Researcher: The target is bacterial trypsin, with this sequence: MTPEVINSVSASVPPLVFETSRAETPYSIRGTVFLVGYAGRAFVLTARHSLCPEDCPPICIFPTDASQKKIIPLKDVFFVPVDHVPDDFGDIAVIEMDMNKITDTEVGSAKLIDLDLASGDWLSKSEAAEFFVLGYPEEHSFVDYDLETITSRRWALHGQYAGESISDYCHMLEVSSIHNLTTFSGFSGGPVFAWIESPGNRGQIILCGMALRGTPAGGQIHFLDRSVLLDALNIKLKQI
The starting minibinder is: VKLNLDDLSADEPNAYIYEQVYNYKKNIYTYIEAFIFDDLLFVLIREYDEDGDSEIFALYIYEYEDGRWYLIDEFEYN

Predicted complex (target, then binder):
Amino acid sequence: MTPEVINSVSASVPPLVFETSRAETPYSIRGTVFLVGYAGRAFVLTARHSLCPEDCPPICIFPTDASQKKIIPLKDVFFVPVDHVPDDFGDIAVIEMDMNKITDTEVGSAKLIDLDLASGDWLSKSEAAEFFVLGYPEEHSFVDYDLETITSRRWALHGQYAGESISDYCHMLEVSSIHNLTTFSGFSGGPVFAWIESPGNRGQIILCGMALRGTPAGGQIHFLDRSVLLDALNIKLKQI
Amino acid sequence: VKLNLDDLSADEPNAYIYEQVYNYKKNIYTYIEAFIFDDLLFVLIREYDEDGDSEIFALYIYEYEDGRWYLIDEFEYN
Repeated sequence: MTPEVINSVSASVPPLVFETSRAETPYSIRGTVFLVGYAGRAFVLTARHSLCPEDCPPICIFPTDASQKKIIPLKDVFFVPVDHVPDDFGDIAVIEMDMNKITDTEVGSAKLIDLDLASGDWLSKSEAAEFFVLGYPEEHSFVDYDLETITSRRWALHGQYAGESISDYCHMLEVSSIHNLTTFSGFSGGPVFAWIESPGNRGQIILCGMALRGTPAGGQIHFLDRSVLLDALNIKLKQI
Repeated sequence: VKLNLDDLSADEPNAYIYEQVYNYKKNIYTYIEAFIFDDLLFVLIREYDEDGDSEIFALYIYEYEDGRWYLIDEFEYN
């Protein structure tokens, strides 16, 4: 897998930034989000636990590409009702983009991960796939209030499929390198991709799910299956 | 704004870092891409103003020796 493969989805994976009510400290940064297109609409996906459902500050998604000139305008956060689901199953937040406040050129179709694609089967080919997670480690993300800058560094964590838990719709990657990271904090909400090549076929990137947690010492990232992401999007689409 | 090279290992030929520095007062974006190819570390820096005009600002090329990255070439481009 070449750096060009990672670059093809790079603009779809911005950092999670919050606005504060304090002029001296106007922003804070932690976590990862990703941008998806589904059923002709555009969404931001991230981990529910990154947003603190009862006390979530306003979210800011800054452009990750200079072709975007403005903060992505967002509607209210949607959480799947969780009264009768496992913790991991409901650990997703869905935020629709406010298309009334943006143009197609500001969002750009090339910057959305297309979930309307017919093929999303990665599991049957998991032994031959190369996996990677895109995310913003907290130890490399910060706001400098003297310089008035937001710094966000995105890493690709490469790995191999390490099995699933039937009870939680979750999977594990065995990470091949930890890049001298002391924590994987900040990767939560980041997308998990598979790069799949077959004899006689071109390579394909498939979204497998969303990272929930992991540690460098454990050498693993746990991620929520894409089917749960689709279920959450379908529930959101039925809202009025 | 400076990428910390200690975060990059020469033993990782697929290492890829994409960093954004956003000055929220001036509305200026600086992008830093770092990758290893053919045992060299390439660091590309691009800056965009509020109108979105882009230039490749600088390219730095490093060679790995004795546990460190050493600068071996540099150029600017408009």

Modeller: The structures and binding effects described here are computed, so however plausible they seem, they remain unmeasured predictions.

Researcher: The first round changes binder Glu19 to Met and Tyr22 to Asn, both in strand 1. What happens?

Modeller: The variant is predicted to bind far worse, with no reliable placement on the target. In the starting design, Glu19 forms a salt bridge with target Arg153, and Tyr22 rests against target Phe62. Met lacks the charge and Asn the ring, so either could be responsible.

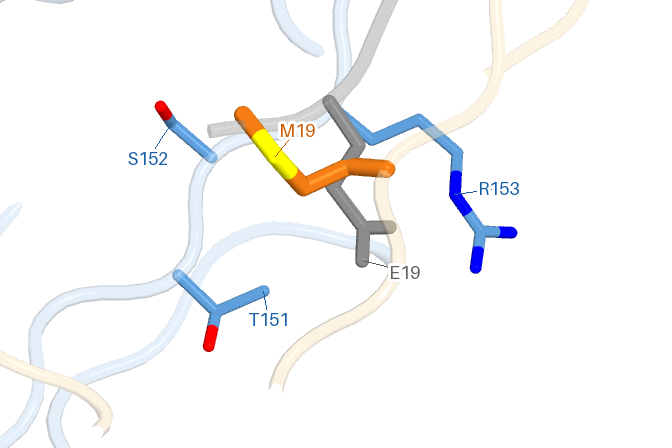
Glu19 to Met, overlaid on the earlier pose near target Thr151 and Arg153, with the old side chain gray, the new one orange and target residues blue. Throughout, dashed lines are the polar contacts of just the one model drawn; only those that persist from model to model count as bonds in the text.

Researcher: What about binder Leu8 to Met, in a loop, with Tyr18 to Arg in strand 1?

Modeller: The predicted effect is strongly negative, and the pose becomes uncertain. Leu8 normally leans on target Trp155, while Tyr18 lies against target Arg154 and hydrogen-bonds to the target's Thr64 backbone. Arginine beside arginine may repel, though the substitutions are not separated.

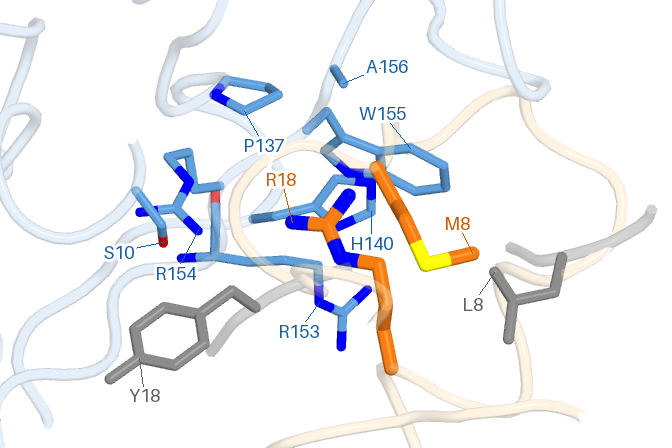
Tyr18 to Arg and Leu8 to Met, overlaid on the earlier pose near target Arg154 and Trp155.

Researcher: And binder Asp6 to Thr, in a loop, with Glu33 to Ser in strand 2?

Modeller: Predicted affinity is essentially unchanged. Position 6 loses a backbone hydrogen bond to target Asn180, and position 33 its faint contact with target Asn7. Both seem peripheral, and the starting design remains the incumbent.

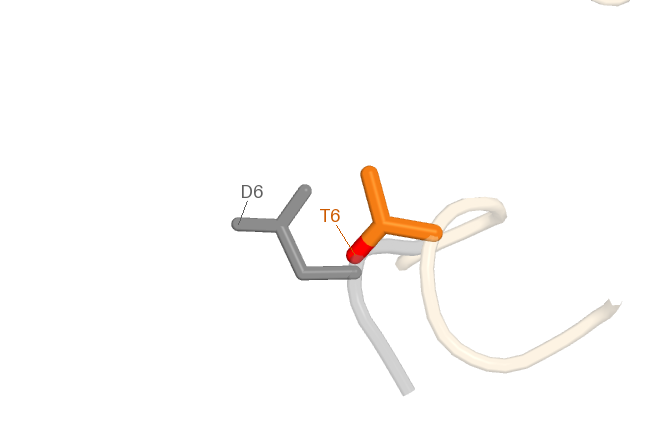
Asp6 to Thr, with no target residue near enough to draw.

Researcher: How does binder Tyr22 to Arg fare with Asp51 to Phe, in a loop?

Modeller: This is expected to be a much weaker binder, with no dependable pose. Asp51 only grazes target Lys69 in the incumbent, whereas Tyr22 covers target Phe62 and pairs its backbone with target Ile150. Both variants lacking this tyrosine suffer badly, which suggests its ring matters, though each carries another substitution.

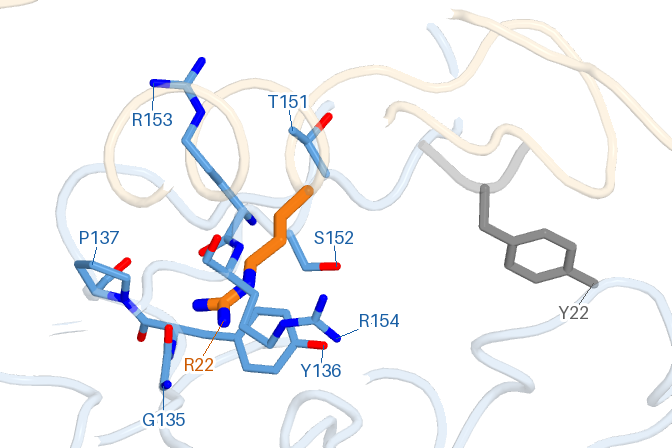
Tyr22 to Arg, overlaid on the earlier pose near target Tyr136 and Ser152.

Researcher: What of Ile17 to Leu and Gln20 to Ile, both in the binder's first strand?

Modeller: The modelled interface holds steady. Leu17 sits against target Arg153 and Trp155, as the similarly hydrophobic Ile does. Ile20 keeps the backbone pairing with target Ser152 and adds contact with target Thr64, without evident benefit. Neither is kept.

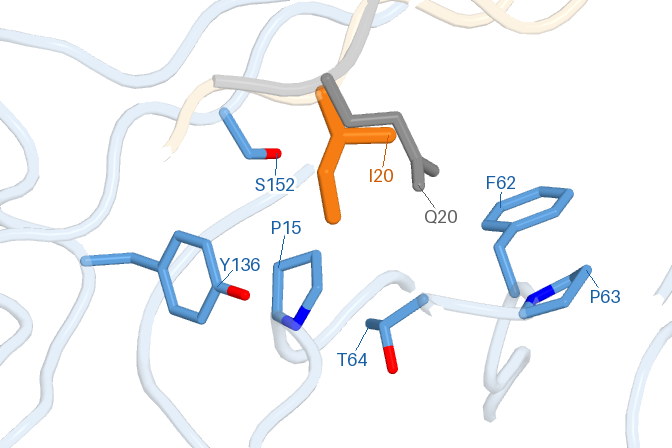
Gln20 to Ile, near target Thr64 and Ser152.

Researcher: And Glu19 to Gln with Val21 to Thr, on the same strand?

Modeller: The pair is expected to enhance affinity, and this becomes the incumbent. Gln19 replaces the salt bridge to target Arg153 with a hydrogen bond, so the charge appears dispensable. Thr21 keeps valine's contact with target Thr149, while its hydroxyl adds a hydrogen bond to target Thr151. Either or both could supply the gain.

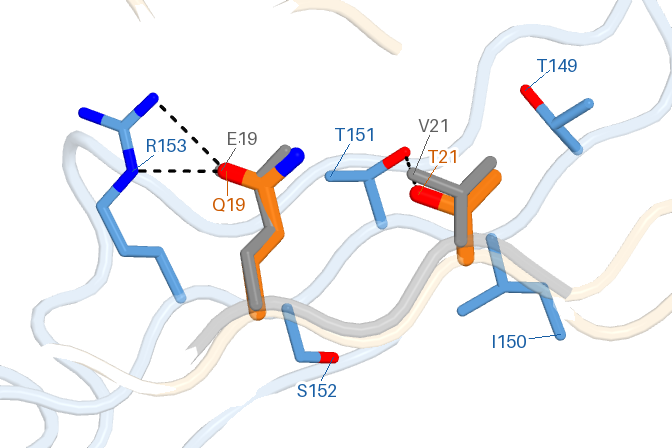
Glu19 to Gln and Val21 to Thr, beside target Thr149, Thr151 and Arg153.

Researcher: How about binder Ala15 to Thr, in a loop, with Tyr29 to Trp in strand 2?

Modeller: The design is predicted to bind better, and both are carried forward. Tyr29 has no stable contact, but the larger Trp reaches target Phe62, Ala66, Ser67 and Gln68, hydrogen-bonding to the Gln68 backbone. Thr15 merely brushes target Trp155 and His179. Trp is the likelier contributor, although it is not tested alone.

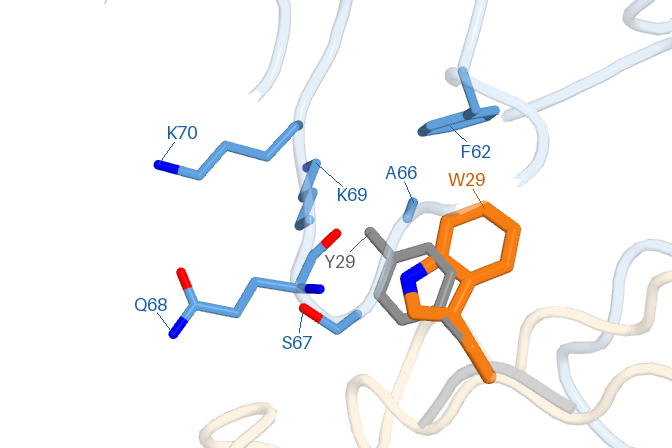
Tyr29 to Trp, beside target Phe62 and Ala66 through Lys70.

Researcher: What follows from binder Gln20 to Leu with Tyr31 to Phe, in strand 2?

Modeller: The modelled interface deteriorates sharply, leaving no trustworthy pose. In the incumbent, Gln20 touches target Pro15, and Tyr31 lies along target Thr64 to Ala66, hydrogen-bonding to the Ala66 backbone. Phe lacks the hydroxyl for that bond. Since Ile is tolerated at 20 earlier, I suspect the hydroxyl, but Leu may fit differently.

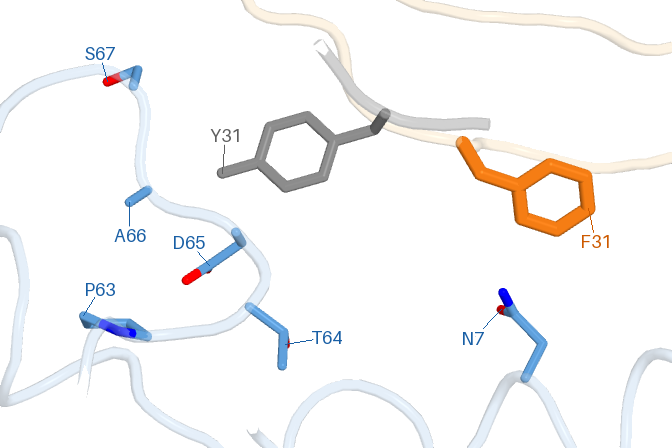
Tyr31 to Phe, overlaid on the earlier pose near target Thr64, Asp65 and Ala66.

Researcher: And binder Gln20 to Thr with Phe37 to Val, in strand 2?

Modeller: These are expected to reduce affinity. Thr20 keeps the backbone pairing but loses target Pro15, and Val37 gives up the ring's contacts with target Thr2 and Pro3. Both shorter side chains plausibly leave surface uncovered.

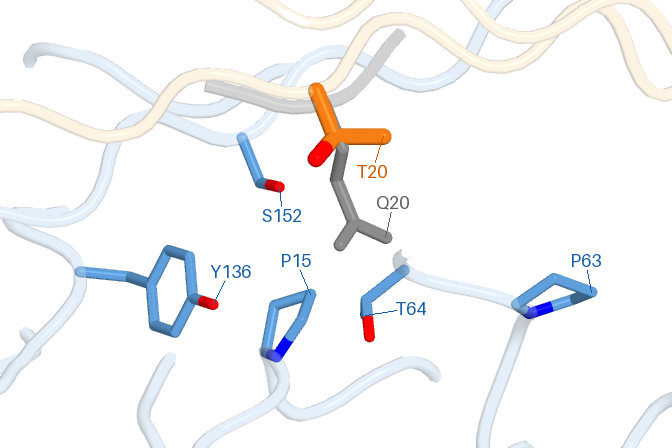
Gln20 to Thr, near target Pro15 and Ser152.

Researcher: What about binder Tyr16 to His, in strand 1, with Glu33 to Asn?

Modeller: The predicted effect is neutral, so the incumbent stays. Like Tyr, His16 sets a ring against Pro3 and Ile6 of the target's helix. It also hydrogen-bonds to target Asn7 as position 33 loses its own bond there, perhaps an even trade.

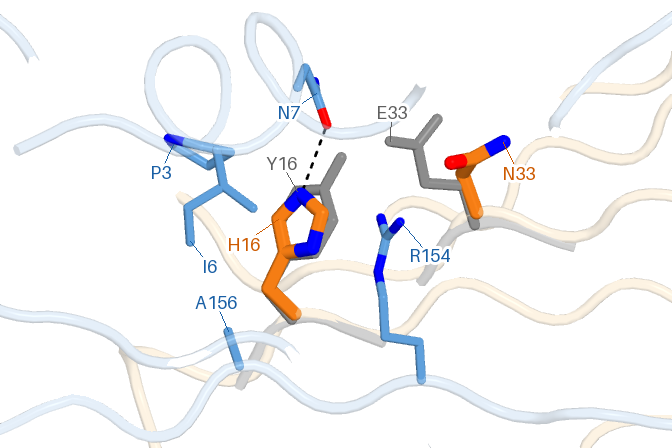
Tyr16 to His and Glu33 to Asn, near target Pro3, Ile6 and Asn7.

Researcher: And binder Arg46 to Glu in strand 3, with Glu55 to Leu in strand 4?

Modeller: The variant is predicted to bind about as well, and is not adopted. Neither original residue holds a steady target contact. Glu46 only skims target Ala66 and Leu55 stays clear, which may explain why the charge changes matter little.

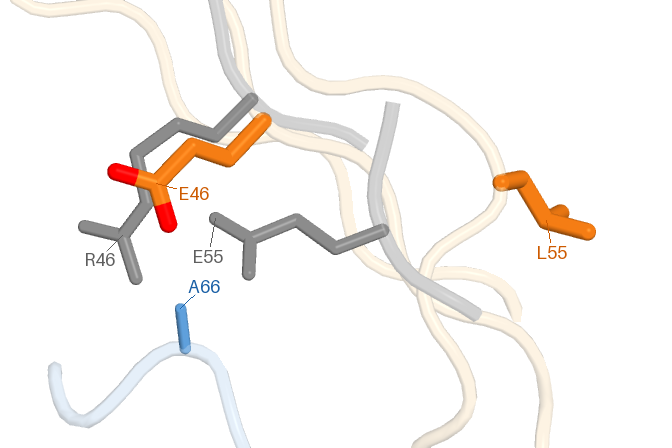
Arg46 to Glu and Glu55 to Leu, with target Ala66.

Researcher: How does binder Asp7 to Leu, in a loop, do with Ala58 to Tyr in strand 4?

Modeller: Expected affinity hardly moves, and the incumbent stands. Asp7 makes only glancing contact with target Arg153, whereas Leu nestles against target His140, Arg153 and Trp155. Position 58 stays off the interface. The contacts do not explain why the extra packing brings no gain.

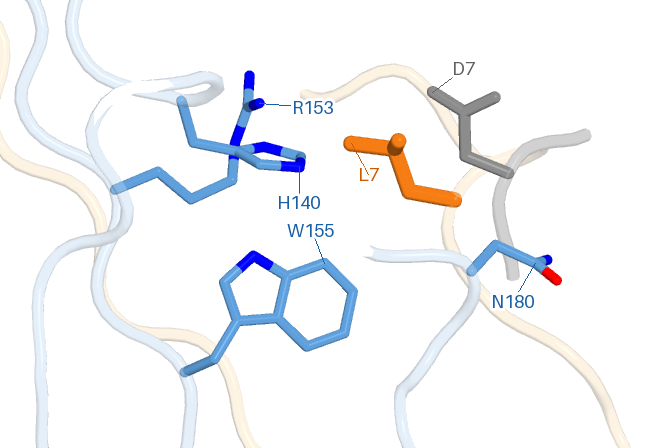
Asp7 to Leu, near target His140, Arg153 and Trp155.

Researcher: What if binder Thr21 to Val is combined with Phe37 to Val?

Modeller: That is expected to be a weaker binder. Val21 touches target Thr149 and Thr151 but has no hydroxyl to bond with the latter. Val37 retains target Pro3 and loses Thr2. Both variants with Val37 decline, which points toward Phe without isolating it.

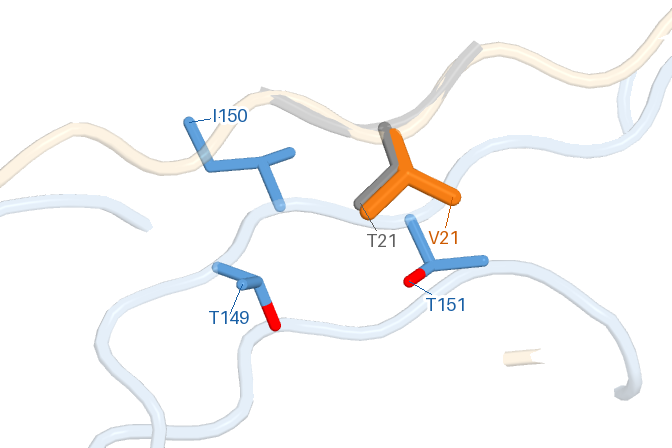
Thr21 to Val, beside target Thr149 and Thr151.

Researcher: And binder Asn23 to Pro in strand 1, with Asn27 to Phe in strand 2?

Modeller: The design is predicted to bind much worse and has no convincing pose. In the incumbent, Asn23 contacts target Thr149, and Asn27 hydrogen-bonds to the target's Lys69 backbone. Proline, lacking a backbone NH, may distort the pairing strand, while Phe cannot replace Asn's polar group.

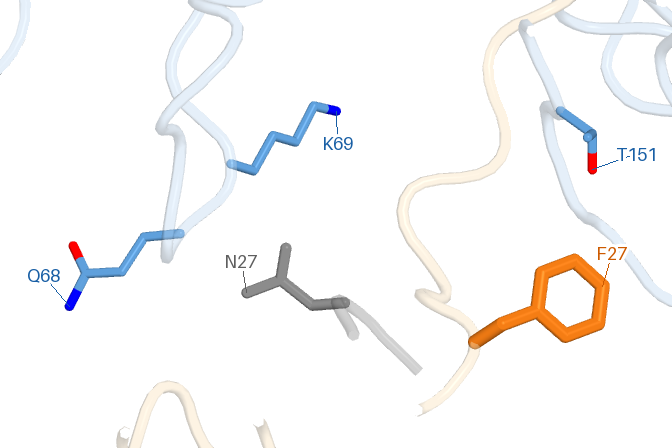
Asn27 to Phe, overlaid on the earlier pose near target Gln68 and Lys69.

Researcher: What about binder Tyr18 to Gln with Asp51 to Ser?

Modeller: A large negative effect is predicted. Gln18 keeps the backbone pairing with target Arg154 and adds a hydrogen bond there, but loses both packing and bonding with target Thr64. Ser51 drops a backbone hydrogen bond to target Gln68. Together with the Arg18 variant, this suggests tyrosine's span between the two target segments matters.

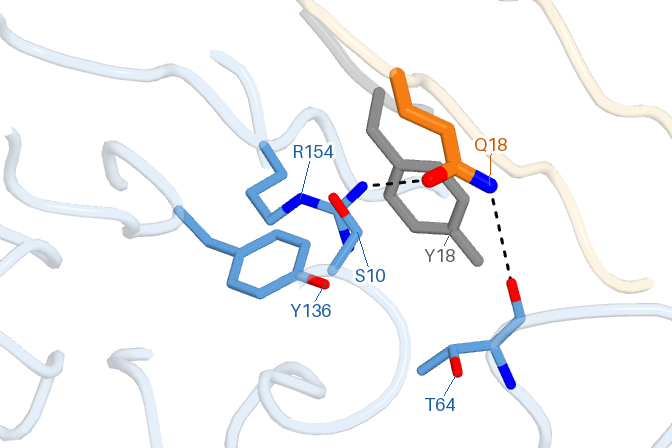
Tyr18 to Gln, near target Thr64 and Arg154.

Researcher: And binder Asn23 to Leu with Phe35 to Ala, in strand 2?

Modeller: The modelled interface deteriorates. Leu23 still touches target Thr149, and Ala35 still touches target Pro3, so those contacts explain little. Removing the ring may loosen nearby packing, as binder Tyr16 loses target Asn7 and binder Tyr31 loses target Thr64.

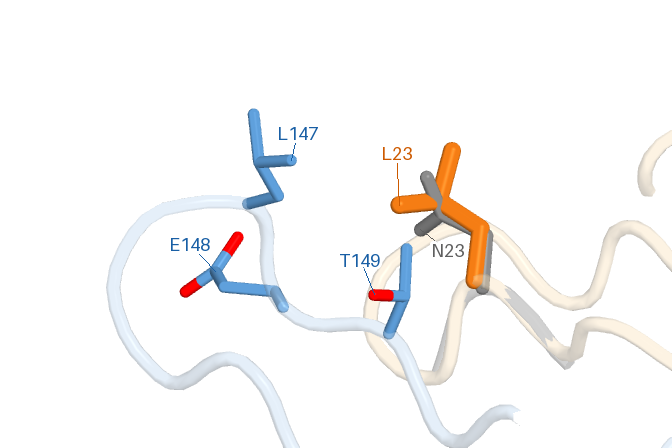
Asn23 to Leu, near target Leu147, Glu148 and Thr149.

Researcher: Which design comes out best overall?

Modeller: The incumbent from round seven, carrying Ala15 to Thr, Glu19 to Gln, Val21 to Thr and Tyr29 to Trp. It is predicted to bind far better than the start, with a confidently modelled interface.

Its sequence is: VKLNLDDLSADEPNTYIYQQTYNYKKNIWTYIEAFIFDDLLFVLIREYDEDGDSEIFALYIYEYEDGRWYLIDEFEYN

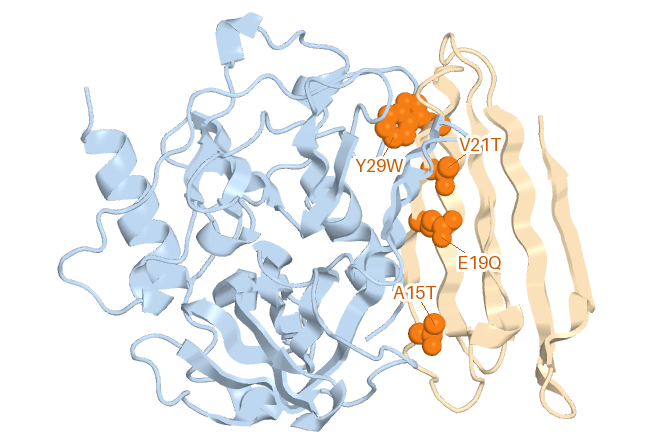
The final complex, with the target pale blue, the binder pale orange and side chains that differ from the start as orange spheres.

Researcher: What does this target want from a binder?

Modeller: The predictions favor a binder strand whose residues 16, 18, 20, 22 and 24 pair backbones with the target from Ala156 to Glu148. Along it, they favor a ring at 16, tyrosines at 18, 22 and 24, a hydrophobic residue at 17, and hydrogen-bonding Gln19 and Thr21 facing target Arg153 and Thr151. On the second strand, they favor Trp29 and Tyr31 against the target's loop from Phe62 to Gln68, with Phe35 and Phe37 covering target Pro3.

They disfavor proline in the pairing strand, nonaromatic residues at 18 or 22, losing Tyr31's hydroxyl and shrinking those phenylalanines. Changes tried at binder positions 6, 7, 33, 46, 55 and 58 make little predicted difference. Because every substitution comes paired with another, these individual preferences remain inferences.